Tuning a minibinder against a pentacotripeptide-repeat region

The target is the pentacotripeptide-repeat region of a PRORP domain-containing protein from Phaseoleae.

Target sequence: MPISTRNVVAWNVMISGHAKRGHYQEALAFFRQMSKHGVKSSRSTLASVLSAIASLAALHHGFLVHALAIKQGFDSSIYVASSLINMYGKCAMLDAARQVFDAISHKNLIVWNTMLGIYSQNVYLSNVMELFSDMTICGVHPDEFTYKL

Starting binder sequence: MKLSKESKKFLKKAMKIYKKYLPEEQFKMAKPPFKAFLEEEDDDELVIEFVEYMKAYLSRYYPRIKKYISEEDFKEMDDQIDELLEEYKEEEEE

This is the structural model for those sequences.
């Protein structure tokens, strides 16, 4: 794929397209090829792959992508961090999701809502209440998404 | 397909090193990715990459666990993983 090895957007479209069609293994295979050819992953690419991994509950692949995000300096990006939290939540790794959450220096509403959603969907009511309290203490005000969780 | 016996042995040795040095709570977080790899993965080529990425992961989160594991013990753990990786890589170069 000579053109796509030089164009991050083309790689992302291929990965996203496969993930959207439920071809999660193919999306992951394309991502591995992208990495092996030295093509730098974008935040969008990592999010797309993490979405596919979450759907597969493929924990070890999620861990590999997490480590790659760390090596590329994207693990502190709100966009990538939220995708990681969601992936770990789907893999029933709530402590790992919380570790990613705790490592974010300046959490916005999206990050708080993502972590709340993970706890709520897994019926961890005491964790939901604790996190909601911490959110308020940190000066982040709940919105309509927060109350729907 | 399944991972080779050599790959499984390598991953289990890595897990033993992590179990020896990491506090129980931190090992509980590291163990599930290893188990998932052993149970679900069939690509022997990912074994080295997985352990190298575990090293990077632990290094990134060391500041959060440094009250549970001394810097000296963390380095010794990391050195033992490096030795294991080099031994395994030499065996794969045949």
């Amino acid at each position: 794929m000579p053109i796509s090895t030089r164009n991050v957007v083309a790689w992302n479209v291929m990965i996203s397209g496969h993930a959207k069609r439920g071809h999660y293994q193919e999306a992951l295979a394309f991502f591995r090829q992208m990495s092996k050819h030295g093509v730098k992953s974008s935040r969008s690419t990592l999010a797309s792959v993490l979405s596919a991994i979450a759907s597969l509950a493929a924990l070890h692949h999620g861990f590999l992508v997490h480590a790659l995000a760390i090596k590329q300096g994207f693990d502190s990006s709100i966009y990538v961090a939220s995708s990681l939290i969601n992936m770990y939540g789907k893999c029933a790794m709530l402590d790992a999701a919380r570790q990613v959450f705790d490592a974010i220096s300046h959490k916005n509403l999206i990050v708080w809502n993502t972590m709340l959603g993970i706890y709520s969907q897994n019926v961890y009511l005491s964790n939901v209440m604790e996190l909601f309290s911490d959110m308020t203490i940190c000066g982040v005000h709940p919105d309509e998404f927060t109350y729907k969780l | 397909m399944k991972l080779s016996k050599e790959s499984k042995k390598f991953l289990k040795k890595a897990m033993k090193i992590y179990k020896k040095y990491l506090p129980e709570e931190q090992f509980k977080m590291a163990k599930p990715p290893f188990k998932a790899f052993l149970e679900e993965e069939d690509d022997d080529e990912l074994v080295i990459e997985f352990v190298e990425y575990m090293k990077a992961y632990l290094s990134r989160y060391y500041p959060r666990i440094k009250k549970y594991i001394s810097e000296e013990d963390f380095k010794e753990m990391d050195d033992q993983i490096d030795e294991l990786l080099e031994e395994y890589k030499e065996e794969e170069e045949e």

All structures and outcomes here are computed predictions, and none comes from an experiment.

The first mutant carries Phe37→Glu in the binder's second helix, where the phenylalanine rests against target His60. Predicted affinity goes down. The mutant has no reliable docked position, so its contacts cannot be read, but a flexible, charged side chain probably covers the histidine less well than a nonpolar one.

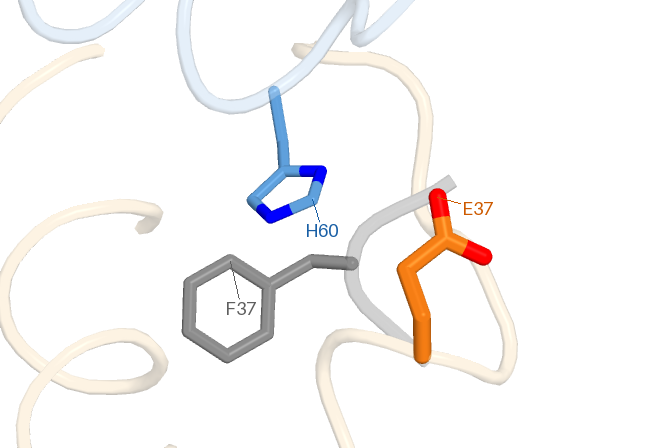
Phe37→Glu is overlaid on the earlier pose beside target His60, with the old side chain gray, the new one orange and target residues blue. Dashes in these pictures mark polar contacts in a single prediction; the description keeps to bonds found in a majority of the models.

Phe37→Leu/Tyr57→Lys revisits that position and adds one in the third helix, where the tyrosine lies against target Phe63 and His66 and hydrogen-bonds to target Gln99. Computed affinity turns out much lower, and the model cannot place the binder with confidence. Lysine is a poor substitute for a broad aromatic face, though either swap could be responsible.

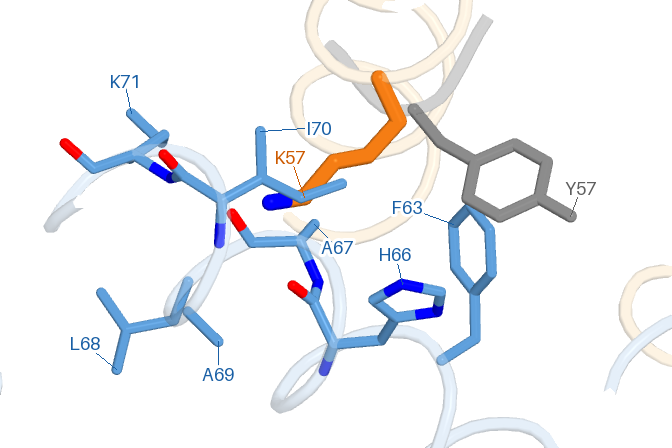
Tyr57→Lys is overlaid on the earlier pose near target Phe63, His66 and Ile70.

Glu41→Leu changes a binder loop residue that leans on target His60 and hydrogen-bonds to it. The prediction judges this mutant strongly detrimental, and no dependable pose emerges. Leucine cannot form that bond, which suggests that the polar tip of the glutamate matters.

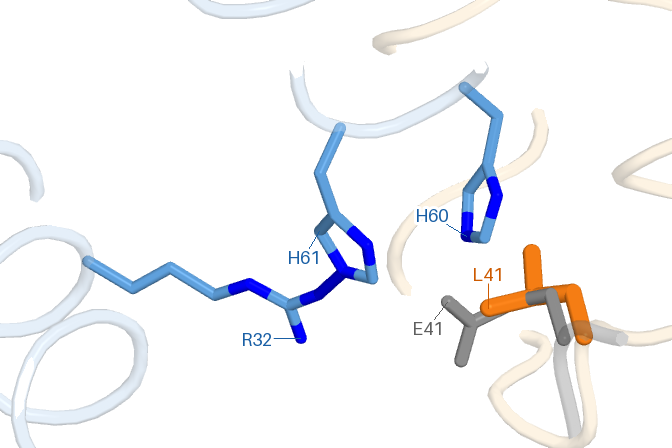
Glu41→Leu is overlaid on the earlier pose with target Arg32, His60 and His61.

Glu49→Asp shortens a third-helix residue that only grazes target Leu64. The swap is predicted to leave binding about the same. Aspartate grazes the same leucine, while binder Arg64 picks up a contact with target Asp102. Side-chain length seems to matter little at this fringe, and the working design remains the starting sequence.

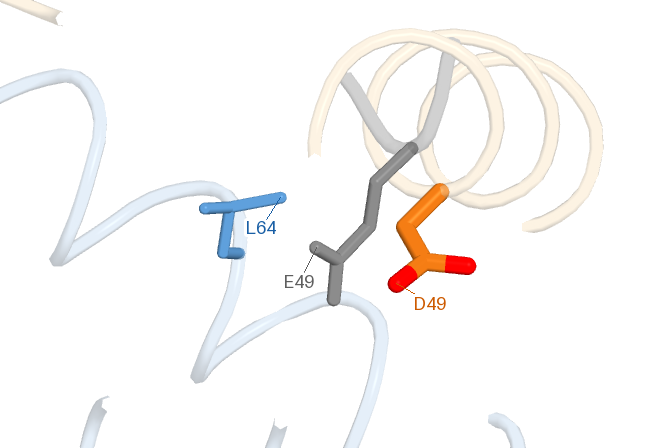
Glu49→Asp is shown beside target Leu64.

Glu41→Thr puts a small polar residue in place of the glutamate that bonds to target His60. Modelled affinity drops, and the binder's placement is uncertain. Threonine can form hydrogen bonds but may be too short to make this one, so polarity alone appears insufficient.

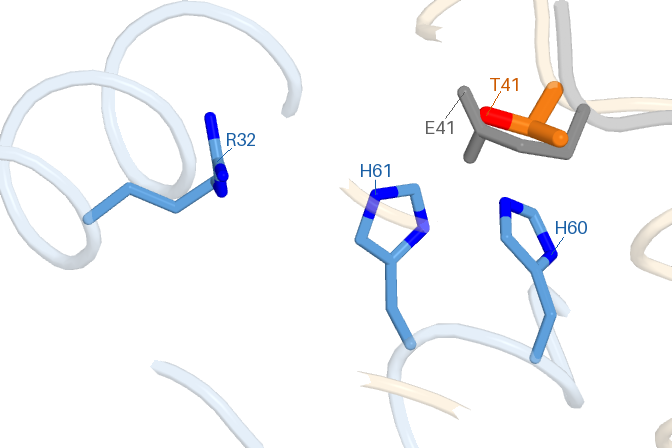
Glu41→Thr is shown with target Arg32, His60 and His61.

Ala36→Asp alters a second-helix residue that just brushes target Leu59 and His60. Predicted affinity comes out higher. The aspartate settles against both residues and hydrogen-bonds to their backbone and to the histidine side chain. A short carboxylate is well suited to accepting bonds from exposed backbone amides, which likely explains the gain. This mutant becomes the working design.

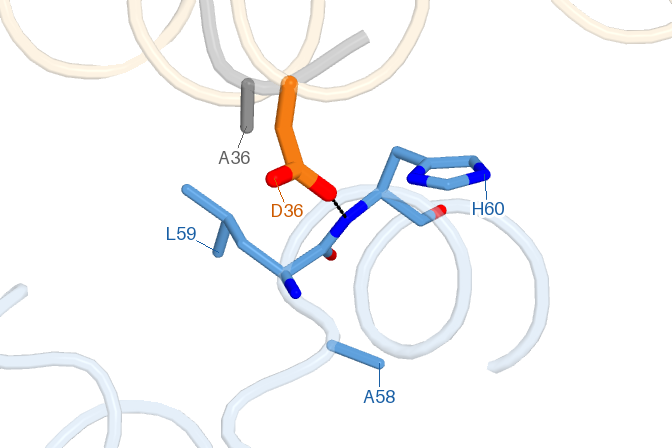
Ala36→Asp is shown with target Ala58, Leu59 and His60.

Asp43→Glu/Tyr57→Trp enlarges two binder residues: a loop aspartate that forms a salt bridge with target Arg32, and the tyrosine that meets target Phe63, His66 and Gln99. The computed verdict is very unfavorable, with no trustworthy pose. Tryptophan lacks the hydroxyl and may crowd the site, but the longer acid could also contribute.

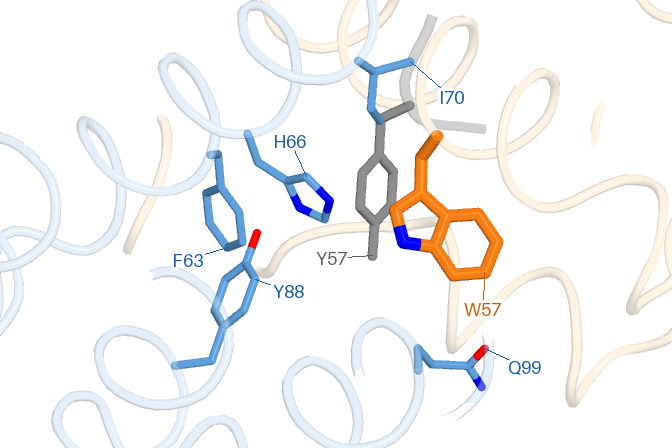
Tyr57→Trp is shown among target Phe63, His66, Ile70, Tyr88 and Gln99.

Asp36→Tyr/Glu40→Asp replaces the aspartate bonded to target Leu59 and His60, along with a glutamate that hardly reaches that histidine. The pair is predicted to weaken binding greatly, and docking becomes unreliable. Trading a compact carboxylate for a bulky ring is the likelier cause, although this mutant does not separate the two swaps.

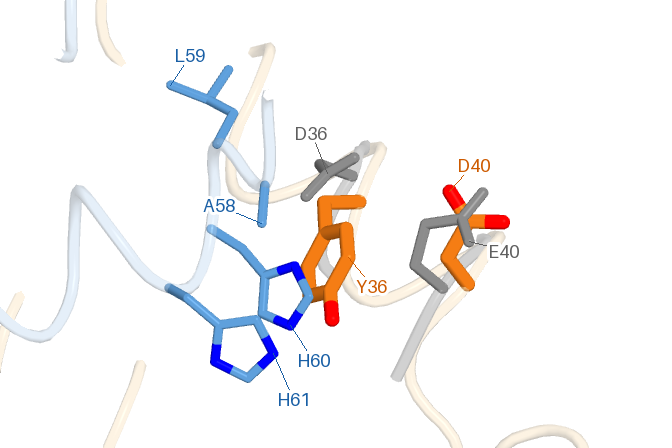
Asp36→Tyr/Glu40→Asp is overlaid on the earlier pose near target Ala58, Leu59, His60 and His61.

Glu6→Met/Pro33→Ile/Glu40→Asn combines three swaps. Binder Glu6, in the first helix, has no lasting target contact, Pro33 sits on target Leu59 and Phe63, and Glu40 skims target His60. Predicted affinity rises sharply. Ile33 keeps the proline's partners and adds target Met93, while Met6 stays off the target and Asn40 remains marginal. Elsewhere, binder Tyr53 gains target Phe63 and binder Glu41 loses a salt bridge to target Arg32. Isoleucine plausibly fills the hydrophobic patch better and restores a backbone hydrogen bond within the helix, but its share is not isolated. All three swaps enter the working design.

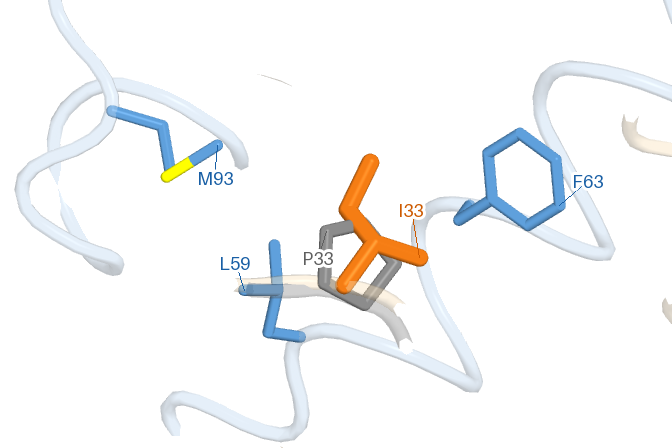
Pro33→Ile is shown against target Leu59, Phe63 and Met93.

Asp36→Glu lengthens the acid that touches target Leu59 and bonds to the backbone and side chain of target His60. Computed affinity turns out lower. Glutamate keeps these contacts and also bonds to the backbone of target Leu59, so the contacts do not explain the decline. A longer, more flexible chain may cost more to hold in place.

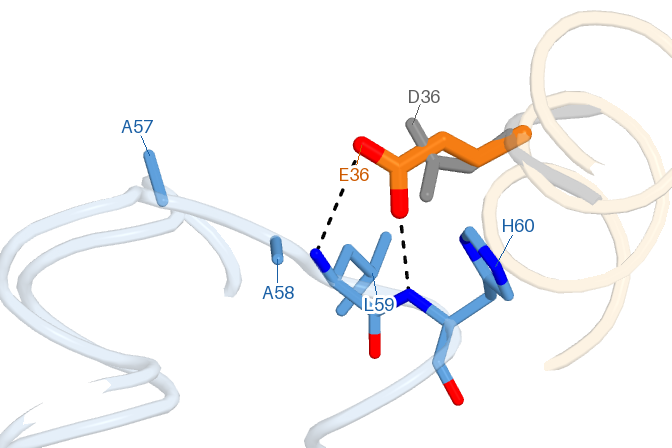
Asp36→Glu is shown with target Ala57, Ala58, Leu59 and His60.

Met29→Ile/Pro32→Ala edits the second helix, where the methionine lies across target Asp95, Ala96 and Gln99 and the proline meets target Met93. The prediction rates the pair beneficial. Ile29 exchanges target Gln99 for Met93 while keeping its other partners, and Ala32 preserves the proline's contact. Closer nonpolar packing around the target methionine, a more regular helix, or both could account for the gain. Both swaps join the working design.

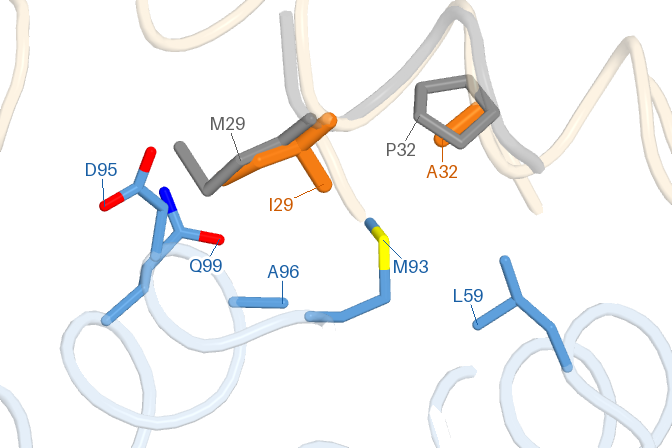
Met29→Ile/Pro32→Ala is shown near target Leu59, Met93, Asp95, Ala96 and Gln99.

Asp36→Val places a similarly sized nonpolar residue where the aspartate touches target Leu59 and bonds to target His60. It is predicted to weaken binding severely. Valine still touches both but makes no hydrogen bonds. Binder Ile29 also loses target Met93 and binder Ile33 loses target Leu59, while binder Arg60 gains packing against target Asp75. The aspartate's bonds seem to help seat the whole helix.

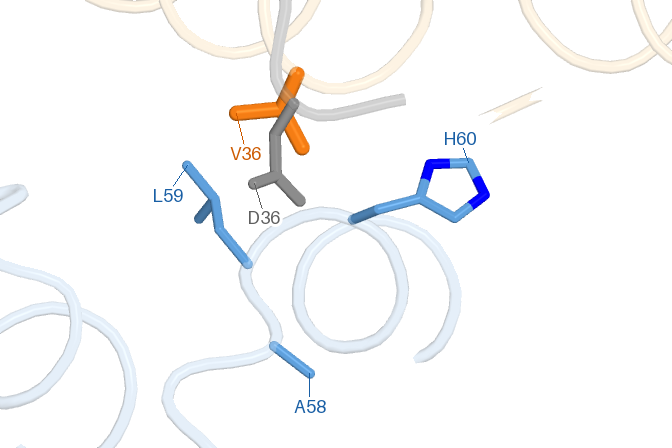
Asp36→Val is shown with target Ala58, Leu59 and His60.

Phe37→Pro/Glu41→Gln changes two binder residues that press on target His60, the glutamate also bonding to it. Modelled affinity falls steeply. Neither new residue keeps a steady hold on the target, and binder Asp36 loses its bonds to target His60 and its contact with target Leu59. Proline may distort the helix and glutamine removes a charge, so either could unsettle this site.

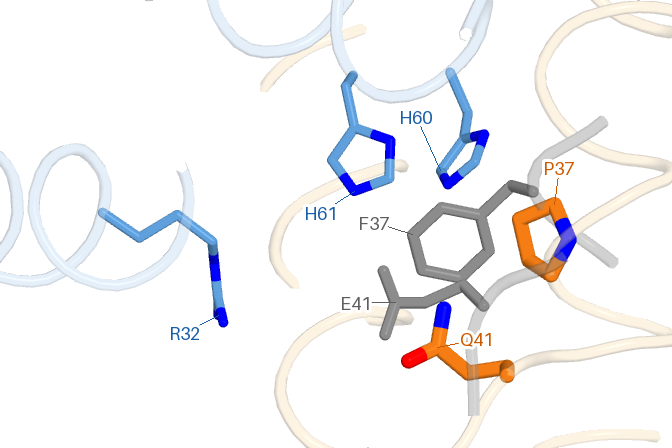
Phe37→Pro/Glu41→Gln is shown with target Arg32, His60 and His61.

Phe37→Ile/Tyr53→Ser removes two rings, one against target His60 and the other spread over target Phe63, Leu64, Ala67 and Lys71. Predicted affinity is essentially unchanged. Ile37 still meets the histidine, whereas Ser53 retains only target Phe63. New contacts may compensate: binder Ile33 reaches target His60, binder Glu41 bonds to target His61, and binder Glu49 rests on target Leu64. Neither ring appears indispensable, but the working design keeps both.

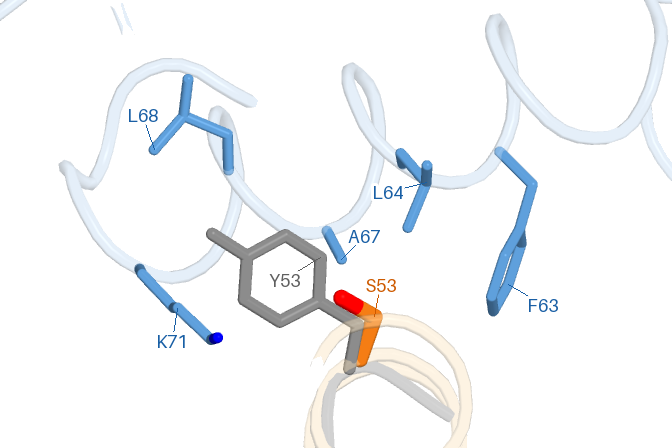
Tyr53→Ser is shown near target Phe63, Leu64, Ala67, Leu68 and Lys71.

Arg60→Tyr/Tyr88→Phe replaces a third-helix arginine that lies on target Ile70 and forms a salt bridge with target Asp75, plus a fourth-helix tyrosine with no persistent target contact. The computed verdict is neutral. Tyr60 touches both of the arginine's partners and hydrogen-bonds to the aspartate, apparently a fair exchange, and Phe88 stays clear of the target. Binder Arg64 gives up its salt bridge with target Asp102 and touches target Ala103. Neither swap is kept.

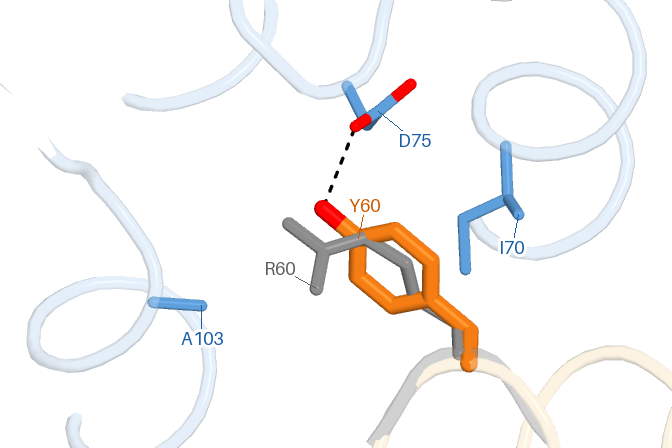
Arg60→Tyr is shown with target Ile70, Asp75 and Ala103.

Ile29→Ala/Phe37→Leu/Phe50→Asn shrinks three binder residues. Ile29 contacts target Met93, Asp95 and Ala96, Phe37 contacts target His60, and Phe50 contacts target Phe63. Together the swaps are predicted to weaken binding greatly. Leu37 holds on to the histidine, which binder Ile33 now also touches, but Ala29 and Asn50 only graze the target. Binder Gln26 loses its bond to target Gln99, and binder Tyr53 leaves target Lys71. Lost hydrophobic bulk is a likely cause, though no single swap can be blamed.

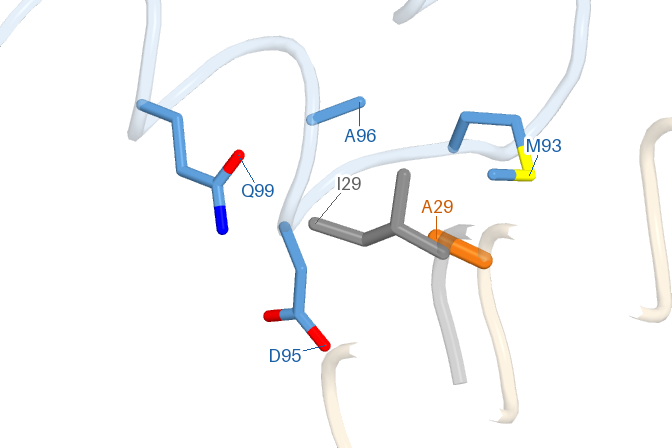
Ile29→Ala is shown near target Met93, Asp95, Ala96 and Gln99.

In Asn40→Gln/Tyr61→Leu/Arg64→Gln, the asparagine is only just in reach of target His60. The tyrosine and arginine both touch target Gln99, with the tyrosine also lying against and bonding to target His66 and the arginine forming a salt bridge with target Asp102. Predicted affinity goes down. Gln40 remains marginal, Leu61 keeps only target Gln99, and Gln64 bonds to that residue's backbone and touches target Ala103. These contacts probably fail to repay the lost histidine bond and salt bridge.

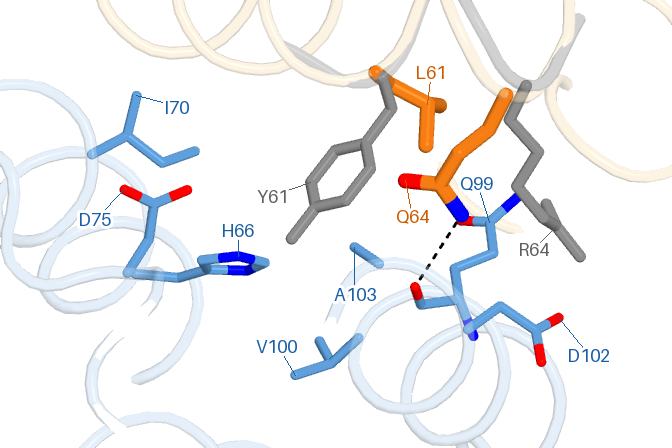
Tyr61→Leu/Arg64→Gln is shown with target His66, Gln99, Asp102 and Ala103.

Gln26→Met/Glu41→Gln/Asp43→Glu alters a glutamine bonded to target Gln99, the glutamate bonded to target His60, and an aspartate that now just brushes target Lys36. Computed affinity turns out far lower. Met26 and Gln41 lose their hydrogen bonds and scarcely touch their partners, while Glu43 has no steady contact. Binder Arg64 gains a bond to the backbone of target Asp102. The result fits a need for glutamate at position 41, although the other swaps may share the blame.

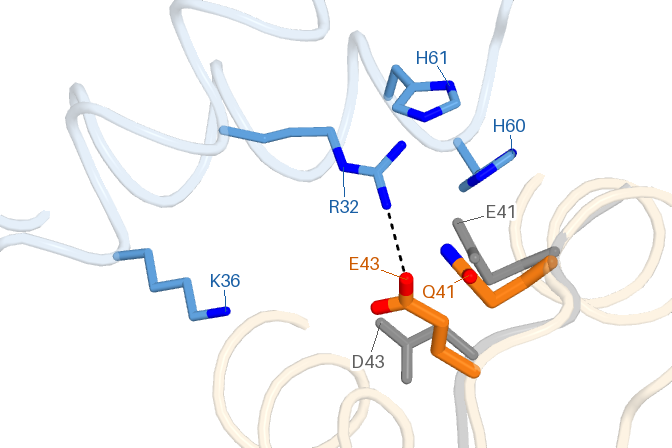
Glu41→Gln/Asp43→Glu is shown with target Arg32, Lys36, His60 and His61.

The best design overall is the working design, which carries Glu6→Met/Met29→Ile/Pro32→Ala/Pro33→Ile/Ala36→Asp/Glu40→Asn. It is predicted to bind far better than the start, and its interface is modelled with confidence.

Final binder sequence: MKLSKMSKKFLKKAMKIYKKYLPEEQFKIAKAIFKDFLENEDDDELVIEFVEYMKAYLSRYYPRIKKYISEEDFKEMDDQIDELLEEYKEEEEE

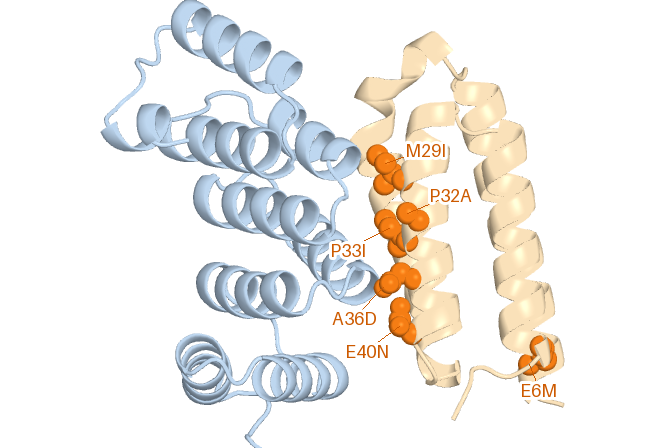
The final complex is shown with the target pale blue, the binder pale orange and the side chains that differ from the start as orange spheres.

The predictions favor a binder that holds target His60 with acids of the right length. Aspartate at binder position 36 beats alanine, glutamate and valine, and every mutant that replaces binder Glu41 fares worse. Between them, position 37 suits a nonpolar residue such as phenylalanine or isoleucine, while glutamate is disfavored and proline is suspect.

Over target Leu59, Phe63 and Met93, the predictions favor nonpolar packing from binder Ile29, Ala32, Ile33, Phe50 and Met54, with no prolines at 32 and 33, although this evidence comes from combined swaps and retained contacts. Binder Tyr57 and Tyr61 pair ring packing with hydrogen bonds around target His66 and Gln99, and both are best left in place. At the polar rim, binder Gln26, Lys28 and Arg64 meet target Gln99, Asp95 and Asp102, respectively. Binder positions 49, 53 and 60 look more tolerant. The changes to avoid are those that strip hydrogen bonds from target His60 or thin out several hydrophobic contacts at once.